# An antibody Fv against a STAS-like domain

The target is a STAS-like domain-containing protein from Coprobacillaceae: MEIEIVQYAQGDTAVSYDEGKKCYAEIKKCLNKNERIILNFKDVNYVITAFLNPIIGDLIMENDENIMNRIEIENANNDILNKIKIVKDGALLKRNDLDEE

The starting Fv is: VH: EVQLLESGGGVVQPGGSLRLSCAASGFTFSEYKMNWVRQAPGRGLEWVSAILLSSSSTYYADSVKGRFTISRDNSKNTLYLQMNSLRAEDTAVYYCAKVIPSIGRLVSDRALDYWGQGTLVTVSS VL: DIVMTQSPLSLPVTPGEPASISCRSSQSLLDVFGYNYLDWYLQKPGQSPQLLIYLASKRASGVPDRFSGSGSGTDFTLKISRVEAEDVGVYYCMQTYEYPLTFGQGTRLEIK

Backbone model:
């Protein structure tokens, strides 16, 4: 399944938490299938972590830790990749605290 | 076993067109990014084009932008390169190449771990 | 575009000797995750290129231990600890940091 992030952006910027939640709702429709999820950042130059938190953060917190193996990031610039890493690492730390003991 | 077999090369006049094909087997074609790389006779390697997992995600060298179109048909396990407005400097062996596995990692590795045998394109009057 | 510069362009060696090939990029290939997006390829006479090293230092499957890659940022080195006759060919570095992907000019390794 492919998700075009630009559809949740204003012009070339993805800065809306509410649009991030809409994007995650679309991802959730595919979670009960054994499908790869492609997040395509073509024509997106800027994101903020508030946009990514419901997409990456909630995905990690609500699913098996292996869920990131089903995610492919395409066309993301280095700034976007760095923010994805920050959100992913933060969510994994929180998840590990919840799974201990 | 991974195998890539290019075809469609030949001799064409300047301004002509050719369509290269690359038949893939031994791996799940739709899960891998694919590339074209060329080598003019007696010269070094030149990257030509890439297509990602999304078939609309395509990239080109400046020397071929607007003239070449990369595409894939995942149902036929086949990569294509449509070459229009061919020039003498496009004369080369054209290789298709598969990208190394990187599924589920945020590492944007684009290493080309398997290459075909190549197909010769000659642009000559 | 990122320019890749190899040296030397011609490398005559005696079998059993070590060899070293340098590759320099016009900008850093190091990302914020600590990965260096630099590959090494070998093209033996009459053959298609083959991947030797990716991400600057990782050996591809089936590549002998005598091949090693090192470096970071803009300066990278391929080393062959003991050259064998089968290592003859042209060695290319390629950056994979951004599109368009770009190769170095190649280093021809020959037996002298």
């Amino acid at each position: 399944m492919e998700i075009e992030i630009v559809q949740y952006a204003q012009g070339d910027t993805a800065v809306s938490y509410d649009e991030g939640k809409k994007c995650y709702a679309e991802i959730k429709k595919c979670l009960n299938k054994n499908e790869r999820i492609i997040l395509n950042f073509k024509d997106v130059n800027y994101v903020i972590t508030a946009f990514l938190n419901p997409i990456i953060g909630d995905l990690i917190m609500e699913n098996d830790e292996n869920i990131m193996n089903r995610i492919e990031i395409e066309n993301a610039n280095n700034d976007i990749l760095n923010k994805i890493k920050i959100v992913k690492d933060g969510a994994l730390l929180k998840r590990n605290d919840l799974d201990e003991e | 076993e991974v195998q890539l077999l290019e075809s469609g090369g030949g001799v064409v006049q300047p301004g002509g067109s050719l369509r290269l094909s690359c038949a893939a087997s031994g791996f799940t074609f739709s899960e891998y990014k694919m590339n074209w790389v060329r080598q003019a006779p007696g010269r070094g390697l030149e990257w030509v084009s890439a297509i990602l997992l999304s078939s609309s995600s395509t990239y080109y060298a400046d020397s071929v932008k607007g003239r070449f179109t990369i595409s894939r048909d995942n149902s036929k396990n086949t990569l294509y390169l449509q070459m229009n407005s061919l020039r003498a400097e496009d004369t080369a062996v054209y290789y298709c190449a598969k990208v190394i596995p990187s599924i589920g990692r945020l590492v944007s590795d684009r290493a080309l771990d398997y290459w075909g045998q190549g197909t010769l394109v000659t642009v000559s009057s | 575009d990122i320019v890749m510069t190899q040296s030397p362009l011609s490398l005559p060696v005696t079998p059993g000797e070590p060899a070293s090939i340098s590759c320099r990029s016009s900008q850093s290939l190091l990302d914020v995750f600590g990965y260096n997006y630099l590959d090494w390829y070998l093209q033996k006479p009459g053959q298609s290129p083959q991947l030797l090293i990716y991400l600057a230092s990782k050996r591809a499957s089936g590549v002998p231990d005598r091949f090693s890659g090192s470096g970071s940022g803009t300066d990278f080195t391929l080393k062959i600890s003991r050259v064998e006759a089968e290592d003859v060919g042209v060695y290319y570095c390629m950056q994979t940091y951004e599109y368009p992907l770009t190769f170095g000019q190649g280093t021809r390794l020959e037996i002298k």

The site spans strand residues, including E2, E4, I38, N40 and I71 to E74, the loop residues R36, K42 and N75, and a helical surface that includes M68, N69, N78, L81, I84 and K88. Binder residues carry VH or VL and are numbered sequentially along each chain; unprefixed residues belong to the target.

All structures here are predictions, and the binding outcomes are computed from their interfaces rather than measured. Each mutant is built on and compared with the reference, the best design so far. The first reference is the starting Fv, which the model cannot place reliably on the target.

## CDR-H3 and CDR-H2

Under VH G104S, the interface is predicted to become weaker. Neither version settles into a trustworthy pose, so contacts cannot explain the result, and the glycine stays.

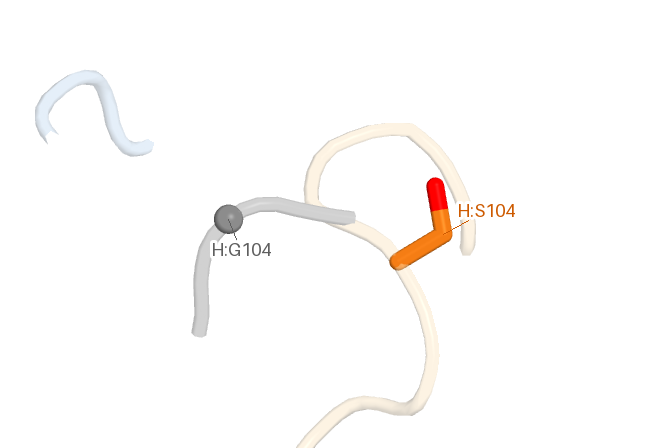
VH G104S, with the old binder laid onto the new pose and no target residue near enough to draw; close-ups show old side chains in gray, new ones in orange and target residues in blue. Dashes in these pictures mark polar contacts in a single prediction; the description keeps to bonds found in a majority of the models.

The next change is VH L106I, and the modelled hold on the target is tighter. A credible pose now emerges, with the isoleucine against I73, I84 and K88, a plausible home for an aliphatic side chain. With no reliable leucine pose to compare, we cannot say why the isomer helps. This mutant becomes the reference.

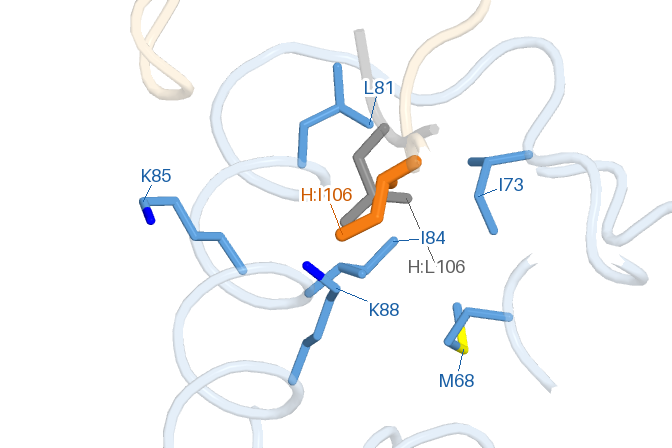
VH L106I among target M68, I73, L81, I84, K85 and K88.

If VH L53R + S57T is applied, predicted binding goes down sharply. In the reference, VH L53 lies against I38 and E72 and its backbone bonds to E74, while VH S57 hydrogen-bonds to E74 and N75. The mutant has no dependable pose. Arginine may suit I38 poorly, or threonine may crowd the serine's niche, but the effects cannot be separated. Neither change is kept.

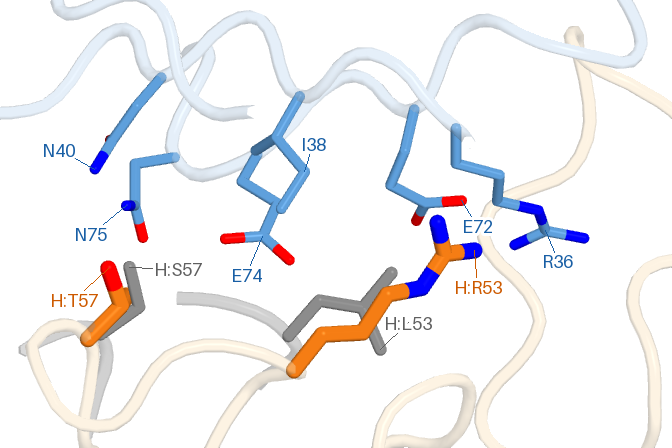
VH L53R + S57T laid onto the reference pose, near target R36, I38, N40, E72, E74 and N75.

Next to the reference, VH L52I + R105D is expected to bind better. VH 52 trades contact with E74 for E2 and I38. VH 105, which had no stable partner as arginine, now makes a salt bridge with K88 and a main-chain hydrogen bond with M68. Elsewhere, VH K33 reaches E74, VH L53 reaches E2 and the VH T58 backbone bonds to K42. The loops seem to have reseated, so neither change can take sole credit. Both are carried forward.

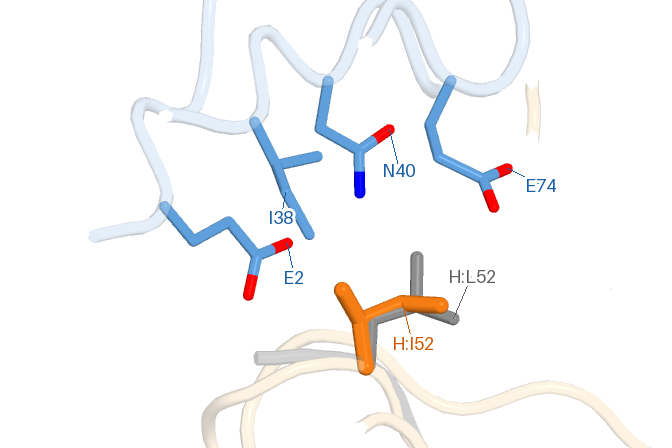
VH L52I beside target E2, I38, N40 and E74, with the old binder laid onto the new pose.

## CDR-H3 around E72 and N69

With VH D109T in place, predicted binding is stronger than for the reference. The aspartate held a negative charge close to E72; threonine keeps the backbone hydrogen bond to that residue and presumably relieves the repulsion. VH S102 gains a bond to E72, and VH D105 adds bonds to the backbone of N69 and I71, although VH S57 lets go of E4 and VH S102 no longer rests against R36. This is the new reference.

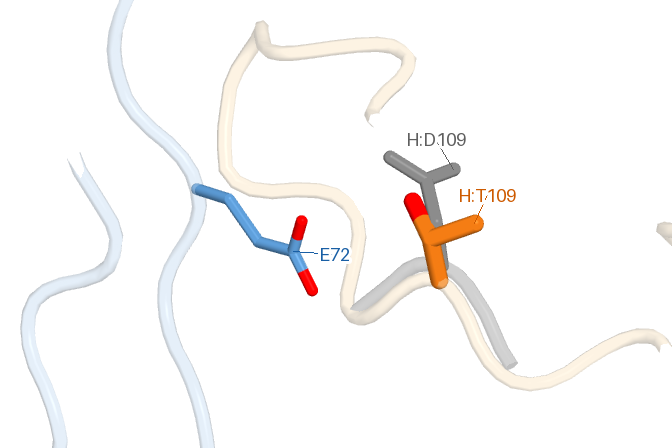
VH D109T next to target E72.

After VH T109R, the binder shows a computed loss in affinity. A positive charge looks attractive beside E72, yet the arginine forms no salt bridge, only lying against the glutamate and keeping the backbone bond. Meanwhile VH D105 loses its bonds to M68, N69 and I71. The bulk probably displaces the loop, so threonine stays.

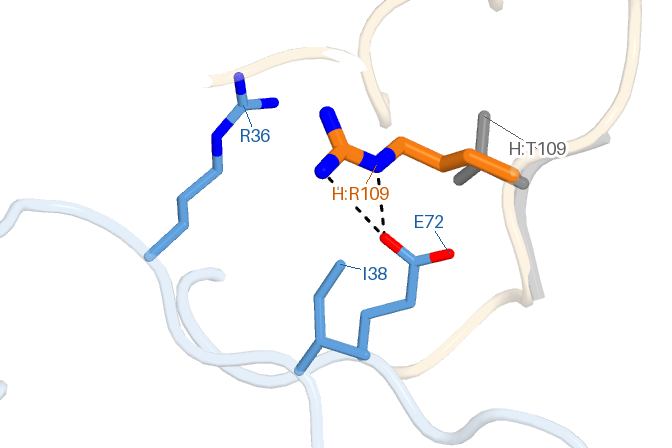
VH T109R with target R36, I38 and E72.

Under VH D105K, the modelled interface becomes neither stronger nor weaker. Lysine gives up the hydrogen bond to the N69 backbone but still touches that residue and preserves the main-chain pairing with M68 and I71. Tolerance of a charge reversal suggests that the backbone does most of the work here. The reference keeps aspartate.

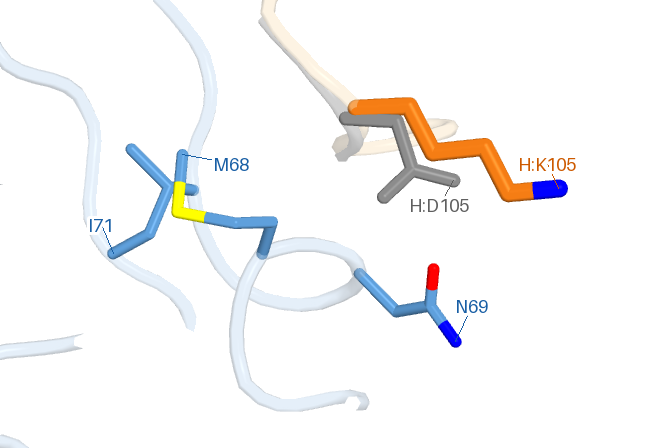
VH D105K alongside target M68, N69 and I71.

Then comes VH I103D, with a looser predicted hold. The isoleucine only grazes R36 and N69, and aspartate finds no lasting partner. VH S102 loses its bond to E72 and VH D105 its pairing with M68 and I71, despite some added packing against M68 and K88. The isoleucine, which is retained, may help shape the loop.

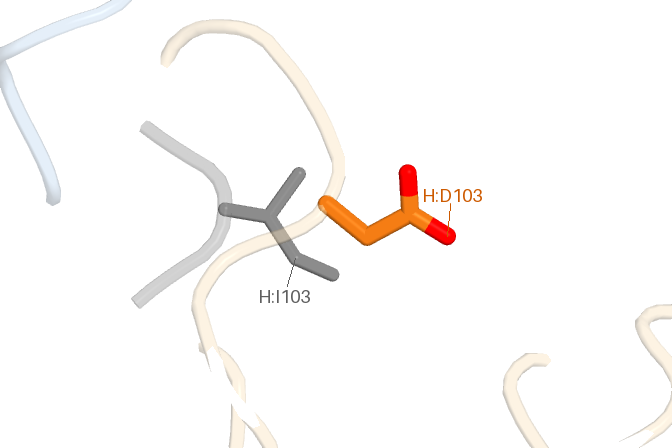
VH I103D, with no target residue close enough to be drawn.

## The light chain and the CDR-H2 edge

If VL V32Q is applied, computed binding goes down. Valine sits against L81 and N82. Glutamine still touches L81 and hydrogen-bonds to N82 and the N78 backbone, but VL Y99 loses its bond to E74. Exposed hydrogen bonds compete with water and may not repay that loss, so valine remains.

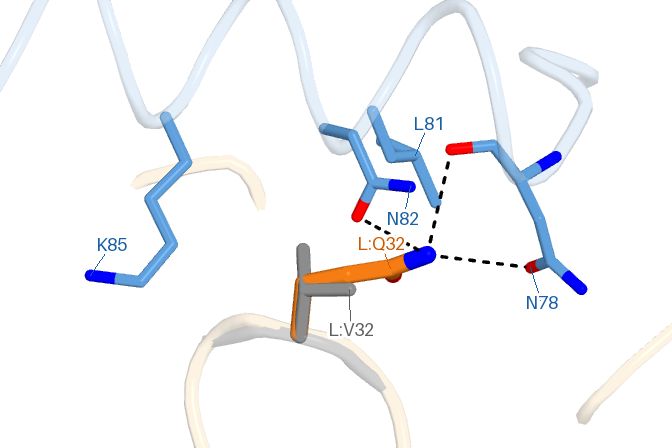
VL V32Q facing target N78, L81, N82 and K85.

Compared with the reference, VH S57H is predicted to bind far worse. The serine now hydrogen-bonds to E2 and N40. Histidine contacts and bonds to E2 and E4, but drops N40, and bonds from VH S54 to E2, VH S56 to E4 and VL Y99 to E74 disappear. The ring appears to gain its contacts at the expense of other residues, and it is discarded.

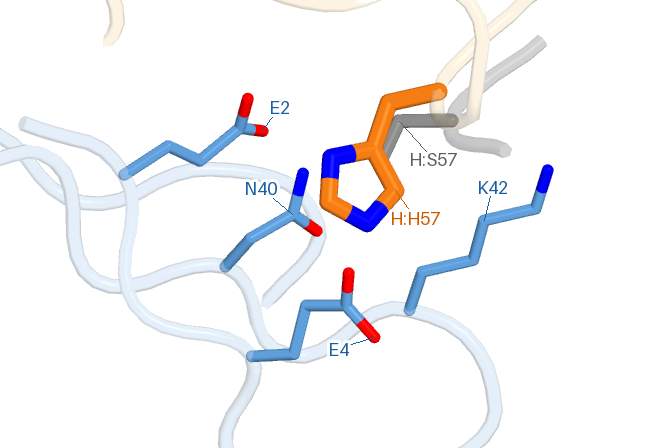
VH S57H among target E2, E4, N40 and K42.

With VL Y99S in place, modelled binding is weaker. The tyrosine hydroxyl bonds to E74, whereas serine, evidently too short, makes no consistent target contact. A new bond from VH S57 to E4 does not compensate, and tyrosine stays.

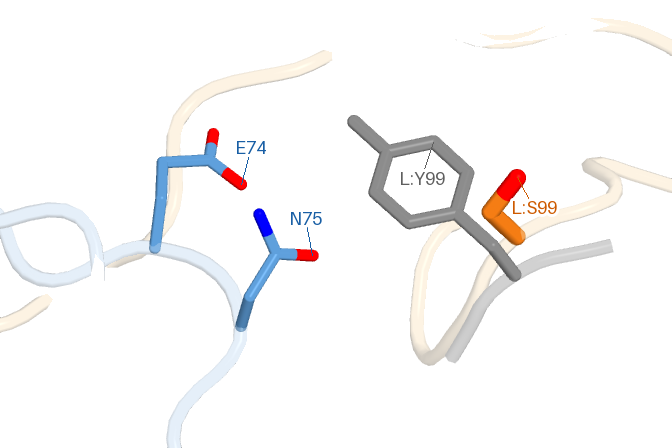
VL Y99S near target E74 and N75.

## Along the target's strands

After VH D105P, the binder shows a large predicted loss in affinity. Proline touches M68 and N69, but the hydrogen bonds to the backbone of M68, N69 and I71 vanish, as does the VL Y99 bond to E74. Proline lacks an amide hydrogen and restricts the main chain, which likely explains why it is so costly where lysine is tolerated. It is not kept.

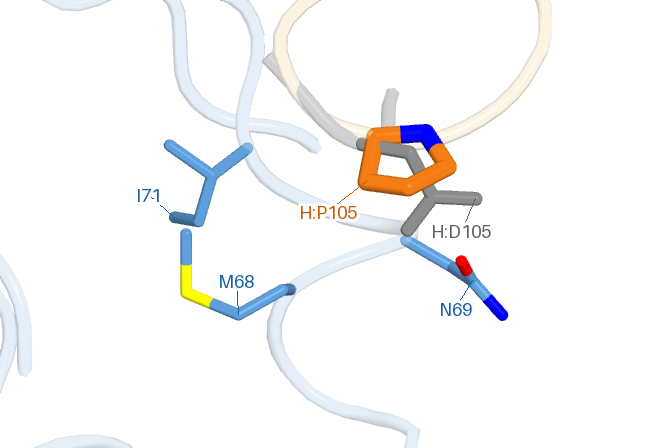
VH D105P against target M68, N69 and I71.

Under VH I106L, the interface is expected to become stronger. In the present reference, isoleucine contacts M68 and I73 and pairs through its backbone with I71 and I73. Leucine loses the I73 backbone bond but extends its packing to I71 and K88. This restores the starting residue, so the preferred isomer seems to depend on how the surrounding changes seat the loop. The mutant becomes the reference.

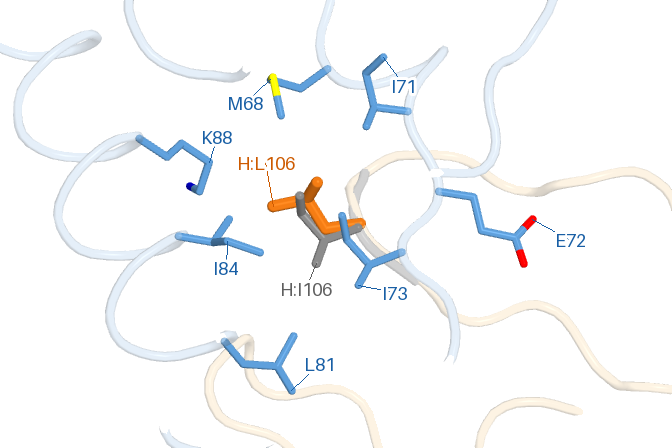
VH I106L amid target M68, I71, E72, I73, L81, I84 and K88.

The next change is VH S57W, and the computed hold is much looser. Tryptophan lies across E4, N40 and K42 in place of the serine's hydrogen bonds to E2 and N40. The backbone bonds from VH L53 and VH S54 to E2 go too, along with the VH S54 bond to E4. As with histidine, a ring seems too large for this polar niche, so serine stays.

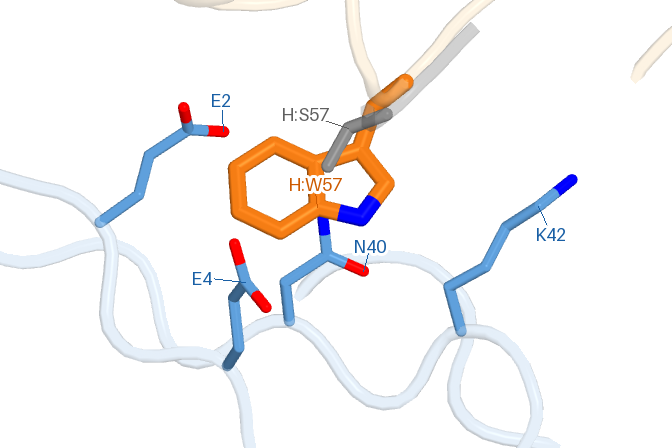
VH S57W beside target E2, E4, N40 and K42.

If VH R110G is applied, predicted binding drops steeply. Arginine forms a salt bridge with E74, and glycine offers no stable contact. VH S108 picks up a bond to E74, but VH K33 loses its packing there and VH L53 releases E2. The arginine probably anchors more than its own loop, and it is retained.

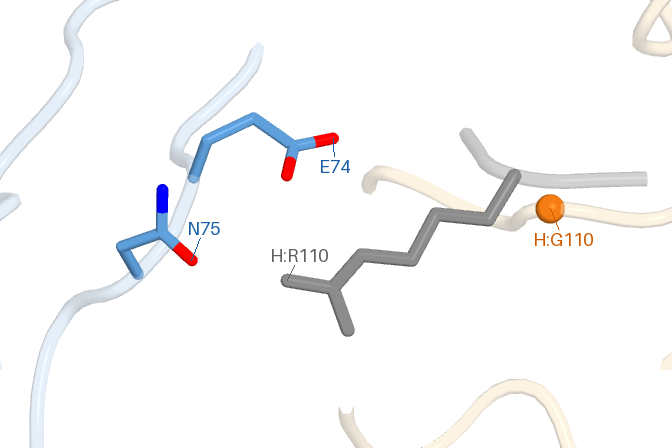
VH R110G near target E74 and N75.

## What the target wants

The best design carries VH L52I + R105D + D109T, with VH 106 back at leucine. It has a confidently modelled interface and is predicted to bind far better than the start.

Its sequence is: VH: EVQLLESGGGVVQPGGSLRLSCAASGFTFSEYKMNWVRQAPGRGLEWVSAIILSSSSTYYADSVKGRFTISRDNSKNTLYLQMNSLRAEDTAVYYCAKVIPSIGDLVSTRALDYWGQGTLVTVSS VL: DIVMTQSPLSLPVTPGEPASISCRSSQSLLDVFGYNYLDWYLQKPGQSPQLLIYLASKRASGVPDRFSGSGSGTDFTLKISRVEAEDVGVYYCMQTYEYPLTFGQGTRLEIK

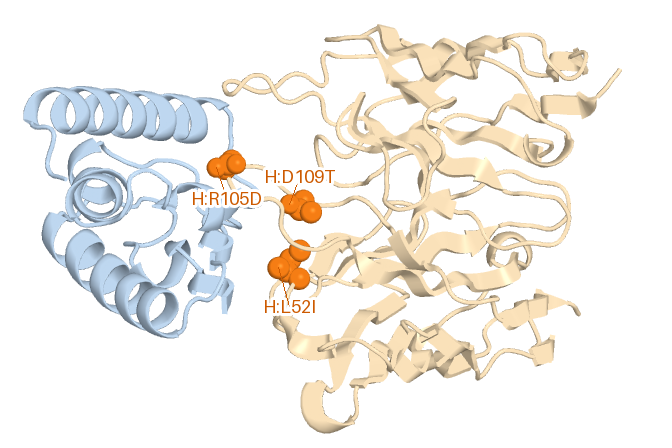
The final complex, with the target in pale blue, the binder in pale orange and side chains that differ from the start as orange spheres.

The predictions favor a binder that complements the acidic pair E72 and E74. That means salt bridges from VH K33 and VH R110, the long reach of VL Y99, and a small, neutral residue such as threonine at VH 109, where both aspartate and arginine fare worse.

In CDR-H3, they favor main-chain pairing with M68 and I71. VH 105 accepts aspartate or lysine but not proline, VH 106 needs an aliphatic side chain against M68, I71, I73 and K88, and VH 103 prefers isoleucine to aspartate.

In CDR-H2, the modelled interface rests on VH I52 and VH L53 against the strands and on serines at VH 54, 56 and 57 bonding to E2, E4 and N40. Nonpolar VL V32 and VL F33 cover the helix around L81. Avoid rings at VH 57, and be wary of side chains that add local contacts while breaking the hydrogen bonds around them.